The starting design was a 122-residue nanobody (VHH) with no reliably predicted way of sitting on its target, the molybdopterin synthase sulfur carrier subunit from Thermoproteota. All structures and binding effects described here were computed, and none was measured in a laboratory.

Target sequence: MPRVLVRFFALYQEAAGAREVELEIPEDYTILELARMLEEKFPKLRGQLVEGDRISEEARVLVNGRNIEWLDKEKTRLRDGDIVAFFPPVAGG

Starting design: QVQLVESGGGSVQPGGSLRLSCVVSGYTFGDFFIGWFRQVPGKGLEWVSGILVVVGAAYYADSVKGRFTISQDNAKNTVYLQMNSLKPEDTAMYYCAADSLVRRSGGSLDYWGKGTQVTVSS

In silico complex, binder last:
């Protein structure tokens, strides 16, 4: 079973009530499916990570330090040992 | 190994300013989210501000927005916290911490400095 480490930063950390969580996920889970699981697990994140069938354009998501925009975006597949970091919108001031 | 050294703490009157520095050594500076946390004796650790070094994205807790500014100097491997309009409630030990975004196995994901005291009193 793949295990991933999810890290929450800034306001997402406050909403989750945790800096990180380690999760077992189905094989070939995508970042979108993980984001939906996280919104179910952490009620205060609901509606913040996912917008319809997409990751919120306001969220920044890194897999092993790389932005998913440089990978397969919502379809980025997760593997055992991946570190997934969620950052909220950049504060404009 | 990764080391973080804070400096710039001190005593100041309400409304004053201080600039904290966090010098990071040991690993590639850009692989981190670097943050400031603070602790008042008898209370838990509070996240204050952080910066995603690879892109320079800055983040703030609501309690410090508009008063504190986090920045980086990549040439010096240093993160700064400019603290303006200081209040007595900002009195705390301030810790710099680095979270690795790329490393999991065989190493720690969290690195902490020893702290620098900030005291705001009239």
């Amino acid at each position: 079973m793949p295990r991933v480490l999810v890290r929450f930063f800034a306001l997402y950390q406050e909403a989750a009530g945790a800096r990180e969580v380690e999760l077992e996920i189905p094989e070939d889970y995508t970042i979108l499916e993980l984001a939906r699981m996280l919104e179910e697990k952490f009620p205060k994140l609901r509606g913040q990570l996912v917008e319809g069938d997409r990751i919120s354009e306001e969220a920044r998501v890194l897999v092993n330090g790389r932005n998913i925009e440089w990978l397969d975006k919502e379809k980025t597949r997760l593997r055992d040992g991946d570190i997934v970091a969620f950052f909220p919108p950049v504060a404009g001031g | 190994q990764v080391q973080l050294v804070e400096s710039g703490g001190g005593s100041v009157q309400p409304g004053g300013s201080l600039r904290l520095s966090c010098v990071v050594s040991g690993y590639t500076f850009g692989d981190f989210f670097i943050g400031w946390f603070r602790q008042v004796p008898g209370k838990g650790l509070e996240w204050v501000s952080g910066i995603l070094v690879v892109v320079g994205a800055a983040y703030y807790a609501d309690s410090v927005k508009g008063r504190f500014t986090i920045s980086q100097d990549n040439a010096k491997n240093t993160v700064y916290l400019q603290m303006n309009s200081l209040k007595p409630e900002d009195t705390a030990m301030y810790y710099c911490a680095a979270d690795s975004l790329v490393r999991r196995s065989g190493g720690s994901l969290d690195y902490w400095g020893k702290g620098t005291q900030v005291t705001v009193s009239s």

Residues were numbered sequentially along each chain, without an antibody numbering scheme. Each round made one mutation in the parent sequence, meaning the best binder design up to that point.

Round 1 made Val102→Ala in CDR3. In comparison to the parent sequence, the mutant showed a predicted loss of affinity. Alanine removed two methyl groups and the branching that restricts a loop's backbone, but neither design could be placed reliably on the target, so contacts could not explain the loss.

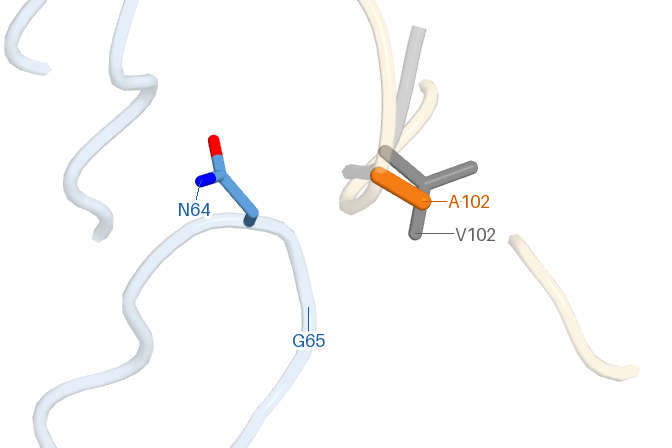
Val102→Ala, with the old side chain in gray, the new one in orange and target residues Asn64 and Gly65 in blue. Here and below, any dashes link polar atoms that lie close in one sampled model; the description keeps to bonds found in a majority of the models.

In round 2, Val54→Ile in CDR2 appeared to boost predicted binding. The binder now took up a defined position, with Ile54 just grazing target Gly65. The extra carbon may have improved the local fit or the loop's shape, though so light a contact hardly accounted for the gain. Ile54 was carried forward.

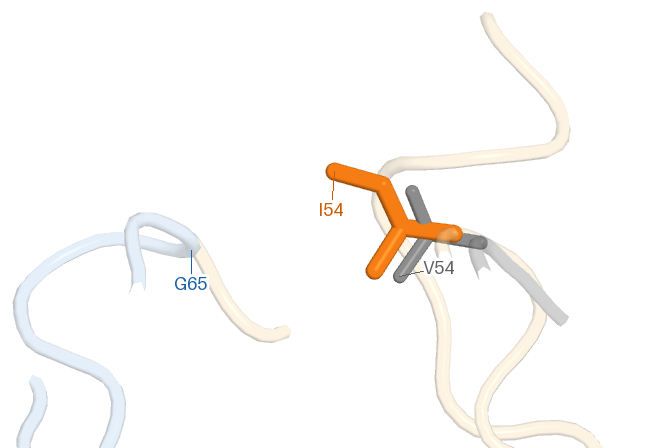
Val54→Ile beside target Gly65.

Round 3 put Phe33→Tyr in CDR1, and computed binding went down against the parent sequence. Phe33 had rested against target Phe9 and Phe87, whereas the mutant had no dependable placement. The added hydroxyl may have been costly to bury against two nonpolar rings.

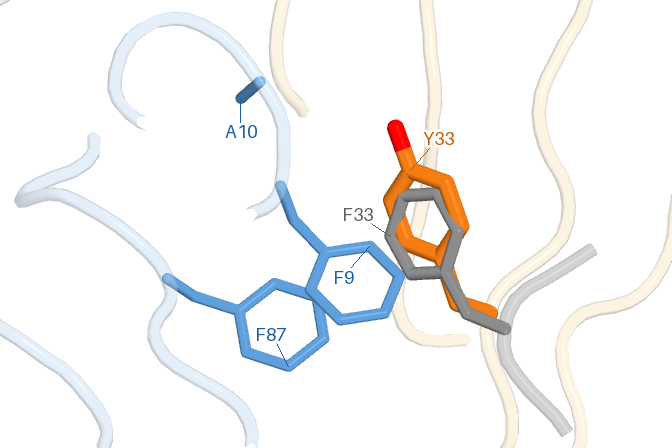
Phe33→Tyr with target Phe9, Ala10 and Phe87.

Round 4 tried Asp99→Leu in CDR3, which was predicted to bind better than the parent sequence. Asp99 had touched target Phe9 and formed a salt bridge with target Arg19, and leucine kept only the Phe9 contact. Two hydrogen bonds also went, from binder Tyr59 to the target's Pro88 backbone and from the binder's Leu109 backbone to target Arg7. Replacing a charge with a hydrocarbon beside the aromatic ring apparently outweighed these losses. Leu99 joined Ile54 in the parent sequence.

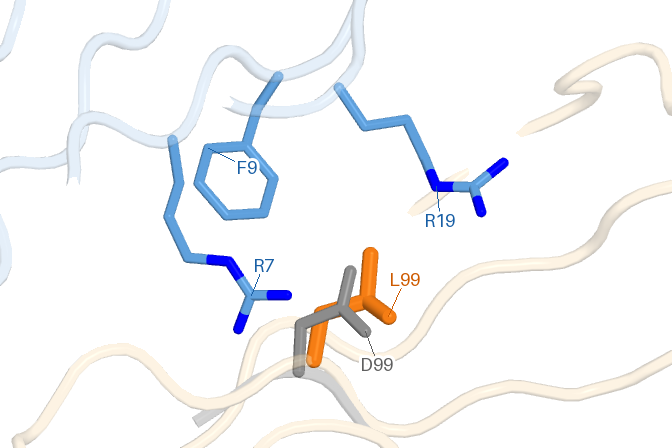
Asp99→Leu with target Arg7, Phe9 and Arg19.

In round 5, Leu101→Arg in CDR3 rendered the binder far less potent in the prediction. Leu101 had lain against target Phe9 and Phe87, with a backbone-to-backbone hydrogen bond to target Gly65. With arginine, no convincing complex emerged. A long, charged side chain was probably a poor match for this aromatic patch.

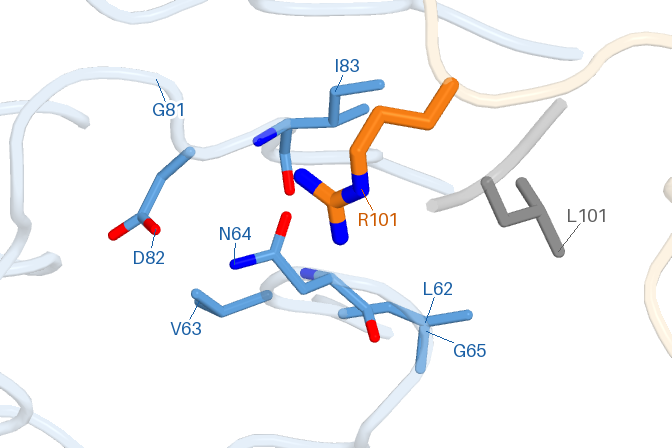
Leu101→Arg, laid onto the parent's pose, with target residues including Leu62, Gly65 and Ile83.

The binder carrying Leu52→Phe in CDR2, in round 6, showed a large loss of predicted affinity compared with the parent sequence. Leu52 had nestled against target Leu62 and Phe87. Phenylalanine kept both and reached target Arg60, while binder Phe37 picked up target Arg19. These added contacts did not explain the loss, although a rigid ring may have fitted less comfortably than leucine.

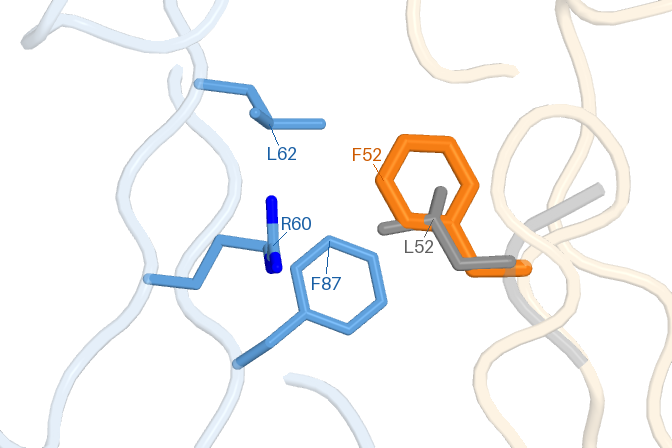
Leu52→Phe with target Arg60, Leu62 and Phe87.

Round 7's mutation, Ser108→Glu in CDR3, appeared neutral for computed binding. Neither side chain made lasting contact with the target, so the new charge presumably stayed in solvent. The parent sequence kept serine.

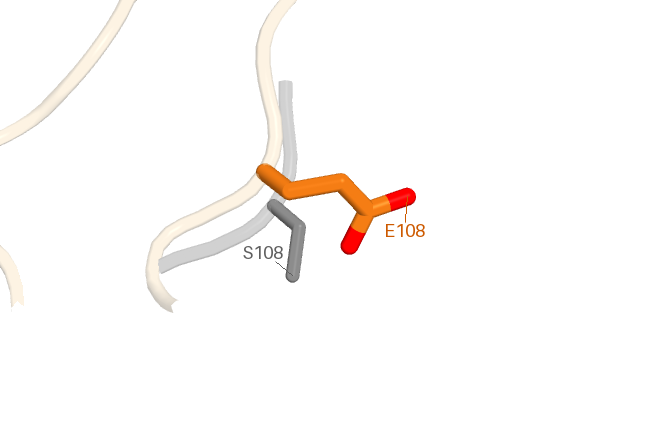
Ser108→Glu, with no target residue close enough to be drawn.

Round 8 placed Asp110→Gln in CDR3, and predicted binding fell sharply against the parent sequence. Asp110 had formed a salt bridge with target Arg7, and the mutant could not be positioned with confidence. Glutamine can hydrogen-bond but is uncharged and longer, which suggested that the charge pair or its geometry mattered.

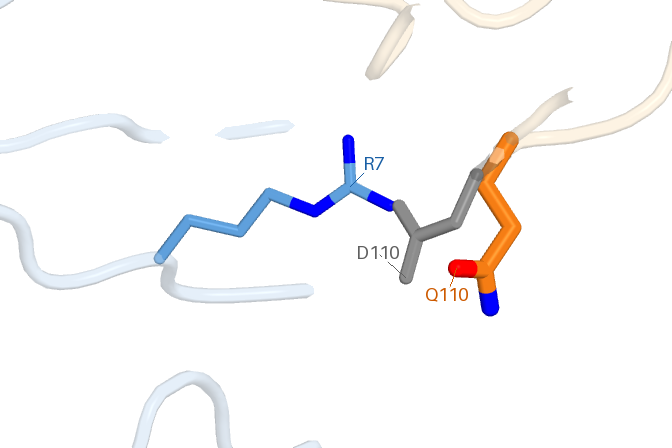
Asp110→Gln with target Arg7.

Versus the parent sequence, Val102→Thr in round 9 was expected to bind worse. In CDR3, Val102 had only brushed target Asn64, Gly65 and Ile83, while threonine settled against Asn64 alone. The contacts gave no clear cause. Since threonine has nearly valine's shape, and alanine had also fared worse, valine's nonpolar bulk may have been what counted.

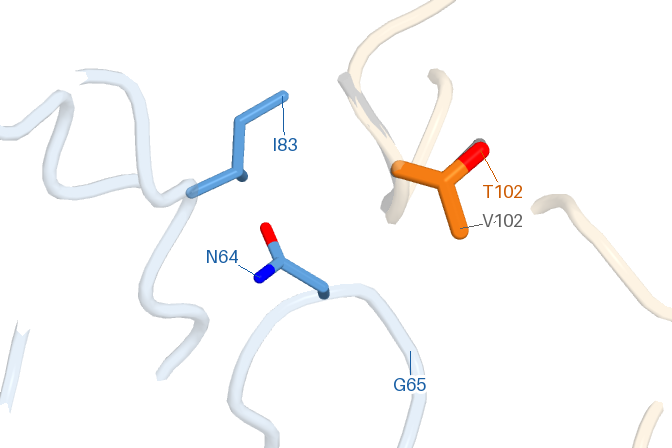
Val102→Thr with target Asn64, Gly65 and Ile83.

In round 10, Arg103→Gly in CDR3 left the modelled binder much less potent than the parent sequence. Arg103 had leaned on target Gly81 and Ile83, despite lying near the like charge of target Arg79. With glycine, the binder's position became uncertain. Any relief from repulsion was probably outweighed by lost packing and a floppier loop.

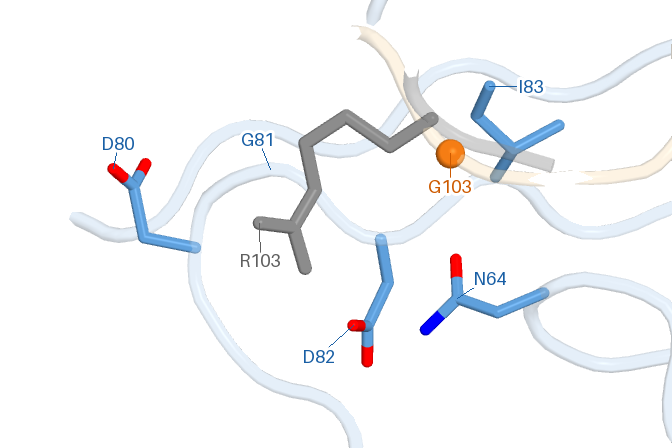
Arg103→Gly with target Asn64, Asp80, Gly81, Asp82 and Ile83.

Round 11 introduced Tyr59→Ile in CDR2, and the mutant showed a steep drop in computed affinity from the parent sequence. Tyr59 had spread across target Ala10, Phe87, Pro88 and Val90 and hydrogen-bonded to target Arg60. The mutant yielded no trustworthy arrangement. Isoleucine, with neither a flat ring nor a hydroxyl, probably could not span that surface.

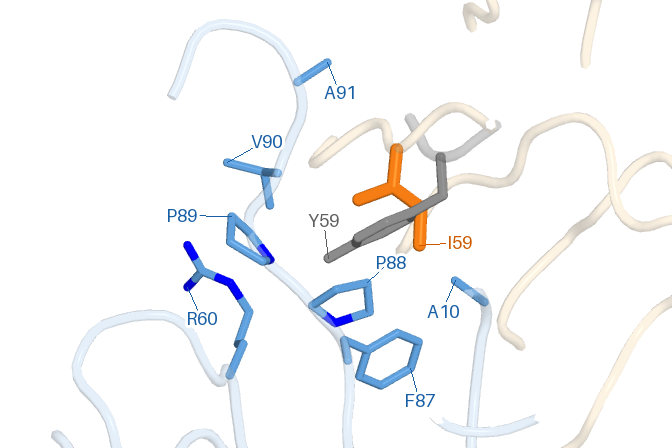
Tyr59→Ile with target residues including Ala10, Arg60, Phe87, Pro88 and Val90.

In round 12, Leu99→Trp in CDR3 appeared to compromise predicted binding severely. Leu99 had sat against target Phe9, but with tryptophan no well-defined complex was found. Read alongside round 4, this suggested that the site welcomed a nonpolar side chain of moderate size and lacked room for a double ring.

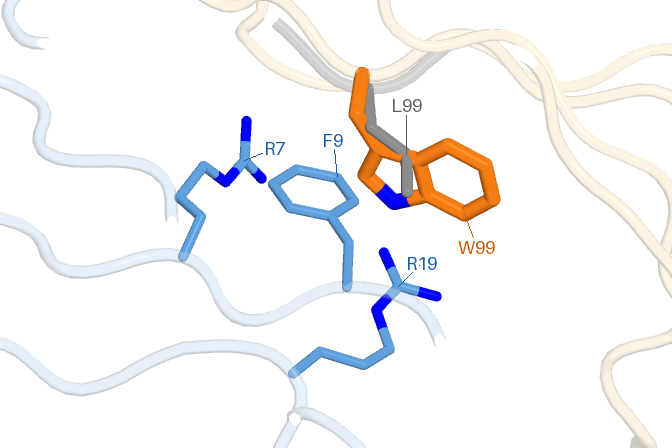
Leu99→Trp with target Arg7, Phe9 and Arg19.

Round 13 put Leu52→Lys in CDR2, and modelled binding was far down on the parent sequence. Leucine's contacts with target Leu62 and Phe87 gave way to an unresolved placement. Lysine would have brought a positive charge onto a nonpolar patch and near target Arg60, both plausibly unfavorable.

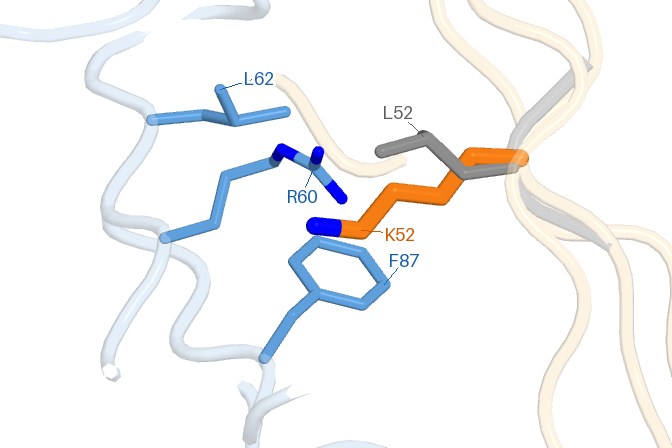
Leu52→Lys, laid onto the parent's pose, with target Arg60, Leu62 and Phe87.

Tyr59→Val, made in CDR2 in round 14, was predicted to bind far worse than the parent sequence. As with isoleucine, the binder could no longer be placed reliably. Valine offered even less surface to replace tyrosine's reach over target Ala10, Phe87, Pro88 and Val90, and nothing to bond with target Arg60. Hydrophobic character alone seemed insufficient here.

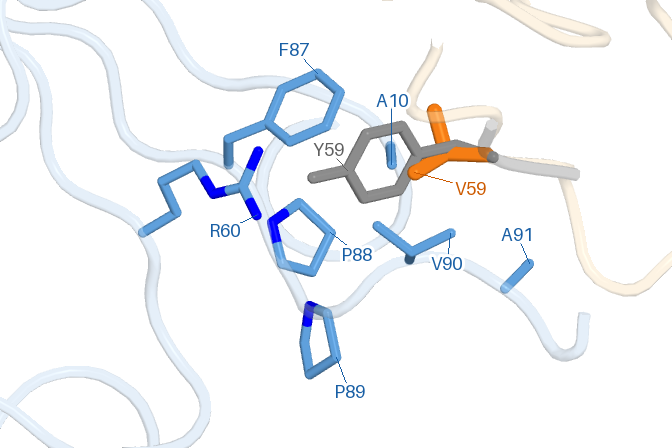
Tyr59→Val with target Ala10, Arg60 and the stretch from Phe87 to Ala91.

In round 15, Leu52→Tyr in CDR2 was expected to render the binder less potent than the parent sequence. Tyrosine touched target Leu62 and Phe87 as leucine had, and binder Val102 closed onto target Asn64. The contacts explained neither the loss nor why it was milder than with phenylalanine. Both rings had now trailed leucine, pointing to a preference for its smaller, branched shape.

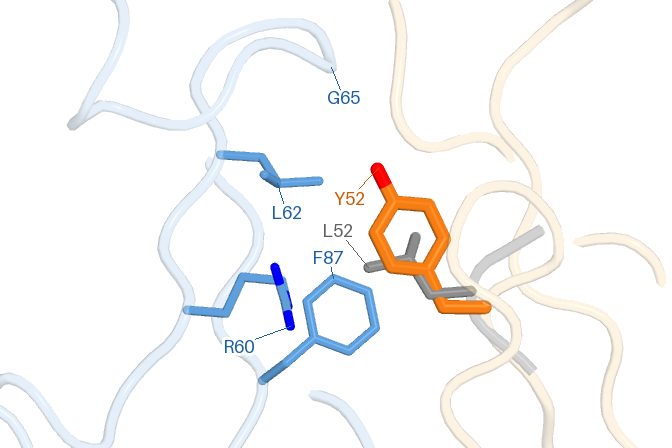
Leu52→Tyr with target Arg60, Leu62, Gly65 and Phe87.

Round 16 made Val55→Glu in CDR2. In comparison to the parent sequence, the mutant showed a predicted gain in affinity. Valine had only skimmed target Arg60, whereas glutamate formed a salt bridge with it and lay against target Asn67, making a hydrogen bond there too. Elsewhere, binder Tyr59 regained its hydrogen bond to the target's Pro88 backbone and binder Val102 packed against target Asn64, while binder Arg103 lost its packing on target Gly81. The gain most likely came from a longer, acidic side chain reaching polar partners that valine could not satisfy. Glu55 was carried forward.

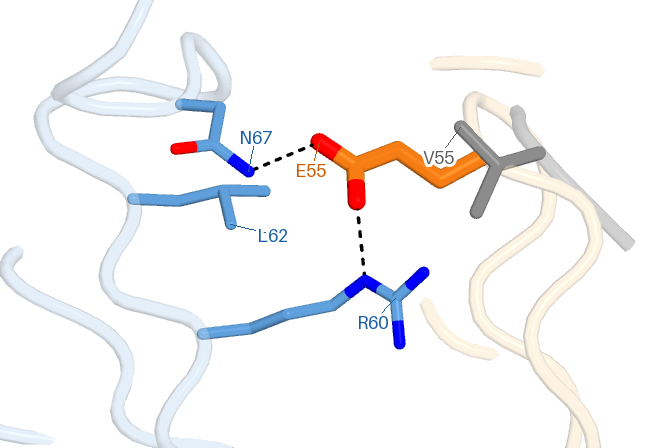
Val55→Glu with target Arg60, Leu62 and Asn67.

In round 17, Leu101→Thr in CDR3 appeared to leave predicted binding about the same. Threonine kept the contact with target Phe87 and the backbone hydrogen bond to target Gly65, and traded target Phe9 for Leu62 and Ala85. Binder Val102 lost its packing against target Asn64. The exchanges seemed to balance, suggesting that a compact side chain could carry some polarity here. The parent sequence kept leucine.

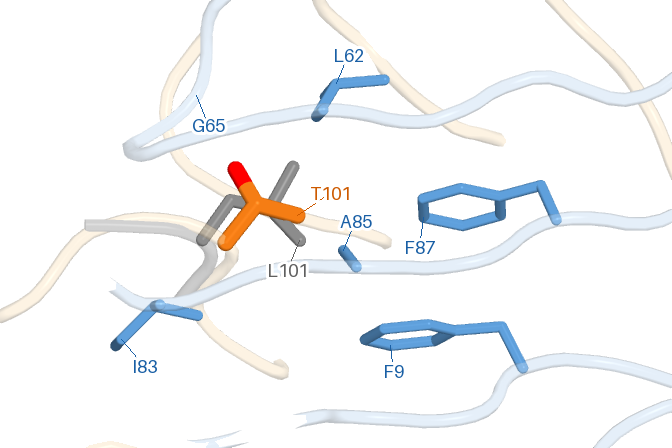
Leu101→Thr with target Phe9, Leu62, Gly65, Ile83, Ala85 and Phe87.

Round 18 placed Leu101→Gln at the same position, and computed binding dropped far below that of the parent sequence. Glutamine retained the contacts with target Phe9 and Phe87 and the backbone bond to target Gly65, and added target Leu62, so missing contacts were not the explanation. Unlike threonine, it may have been long enough to push a polar group deep into the nonpolar patch, a reading that also fitted arginine.

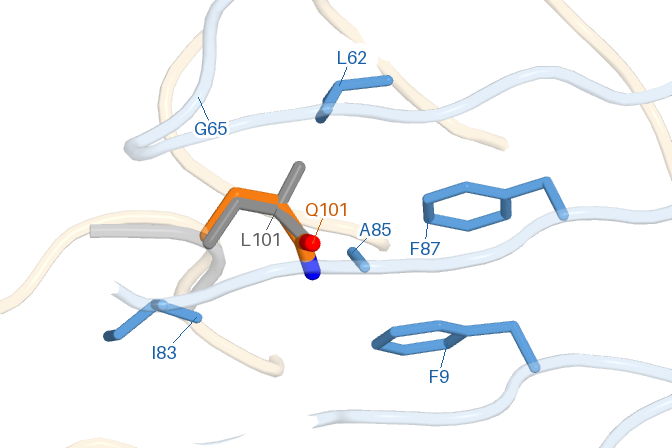
Leu101→Gln with target Phe9, Leu62, Gly65, Ile83, Ala85 and Phe87.

Versus the parent sequence, Ser100→Pro in CDR3 was predicted in round 19 to bind far worse. The backbone hydrogen bond from this position to target Arg7 survived, but contacts shifted further along the loop. Binder Arg103 lost its hydrogen bond to the target's Gly81 backbone, and both it and binder Leu109 came off target Ile83. Arg103 instead packed against Gly81, bonded through its backbone to target Asn64 and approached the like charge of target Arg79. Proline's constrained backbone had probably bent CDR3 into a less suitable shape.

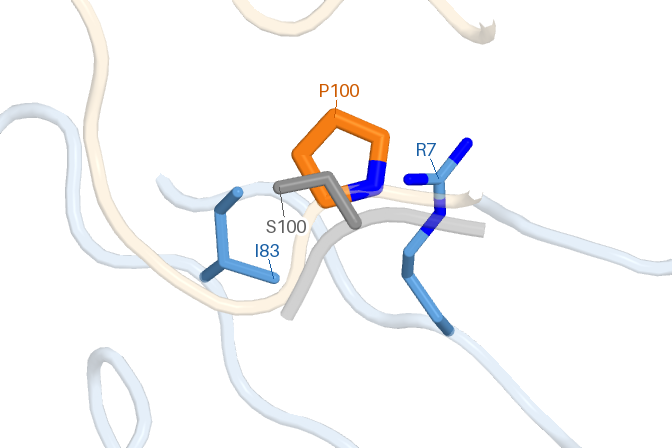
Ser100→Pro with target Arg7 and Ile83.

The best design overall was the one from round 16, carrying Val54→Ile/Val55→Glu/Asp99→Leu. It was predicted to bind far better than the starting design, and its interface was modelled with moderate confidence.

Final design: QVQLVESGGGSVQPGGSLRLSCVVSGYTFGDFFIGWFRQVPGKGLEWVSGILVIEGAAYYADSVKGRFTISQDNAKNTVYLQMNSLKPEDTAMYYCAALSLVRRSGGSLDYWGKGTQVTVSS

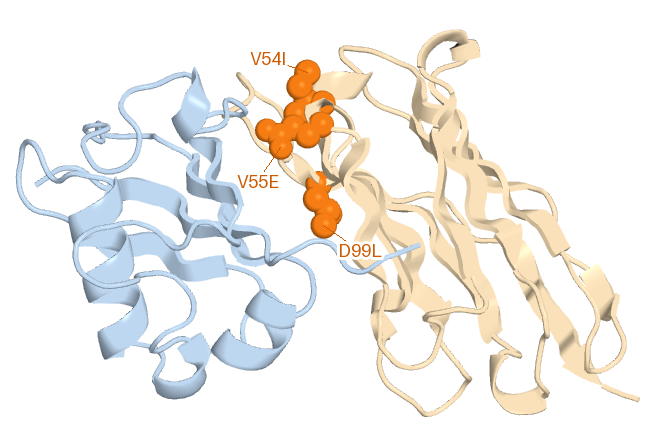
The whole final complex, with the target in pale blue, the binder in pale orange and the side chains that differ from the start as orange spheres.

Taken together, the predictions favored a binder that covered the target's nonpolar strand surface at Phe9, Leu62 and Phe87 with closely fitted side chains. On the binder, that meant phenylalanine at 33, leucine at 52 and 99, and leucine or the compact threonine at 101, whose backbone bonded to target Gly65. Position 59 did best with tyrosine's broad ring, lying across target Ala10, Phe87, Pro88 and Val90. The binder's Trp47, Lys65 and Leu109 touched target Ala10, Ala91 and Ile83 respectively, but were never varied.

Around that core, the predictions favored acidic binder residues facing two target arginines, Glu55 at Arg60 and Asp110 at Arg7. A salt bridge was not always worth keeping, since binder position 99, beside target Phe9, did better with leucine. Binder Arg103 was preferred to glycine against target Gly81 and Ile83, and the binder's Ile54 and Val102 were favored for reasons their modest contacts left unclear. Position 108, away from the target, tolerated a charge.

The changes predicted to weaken binding, and so the ones to avoid on the binder, were long polar or charged side chains at 52 and 101, aromatic rings at 52, tryptophan at 99, an added hydroxyl at 33, small branched side chains at 59, proline at 100, glycine at 103 and loss of the acid at 110. Touching more of the target did not by itself improve predicted affinity, which seemed to depend more on how well each side chain's size and polarity matched the surface it faced.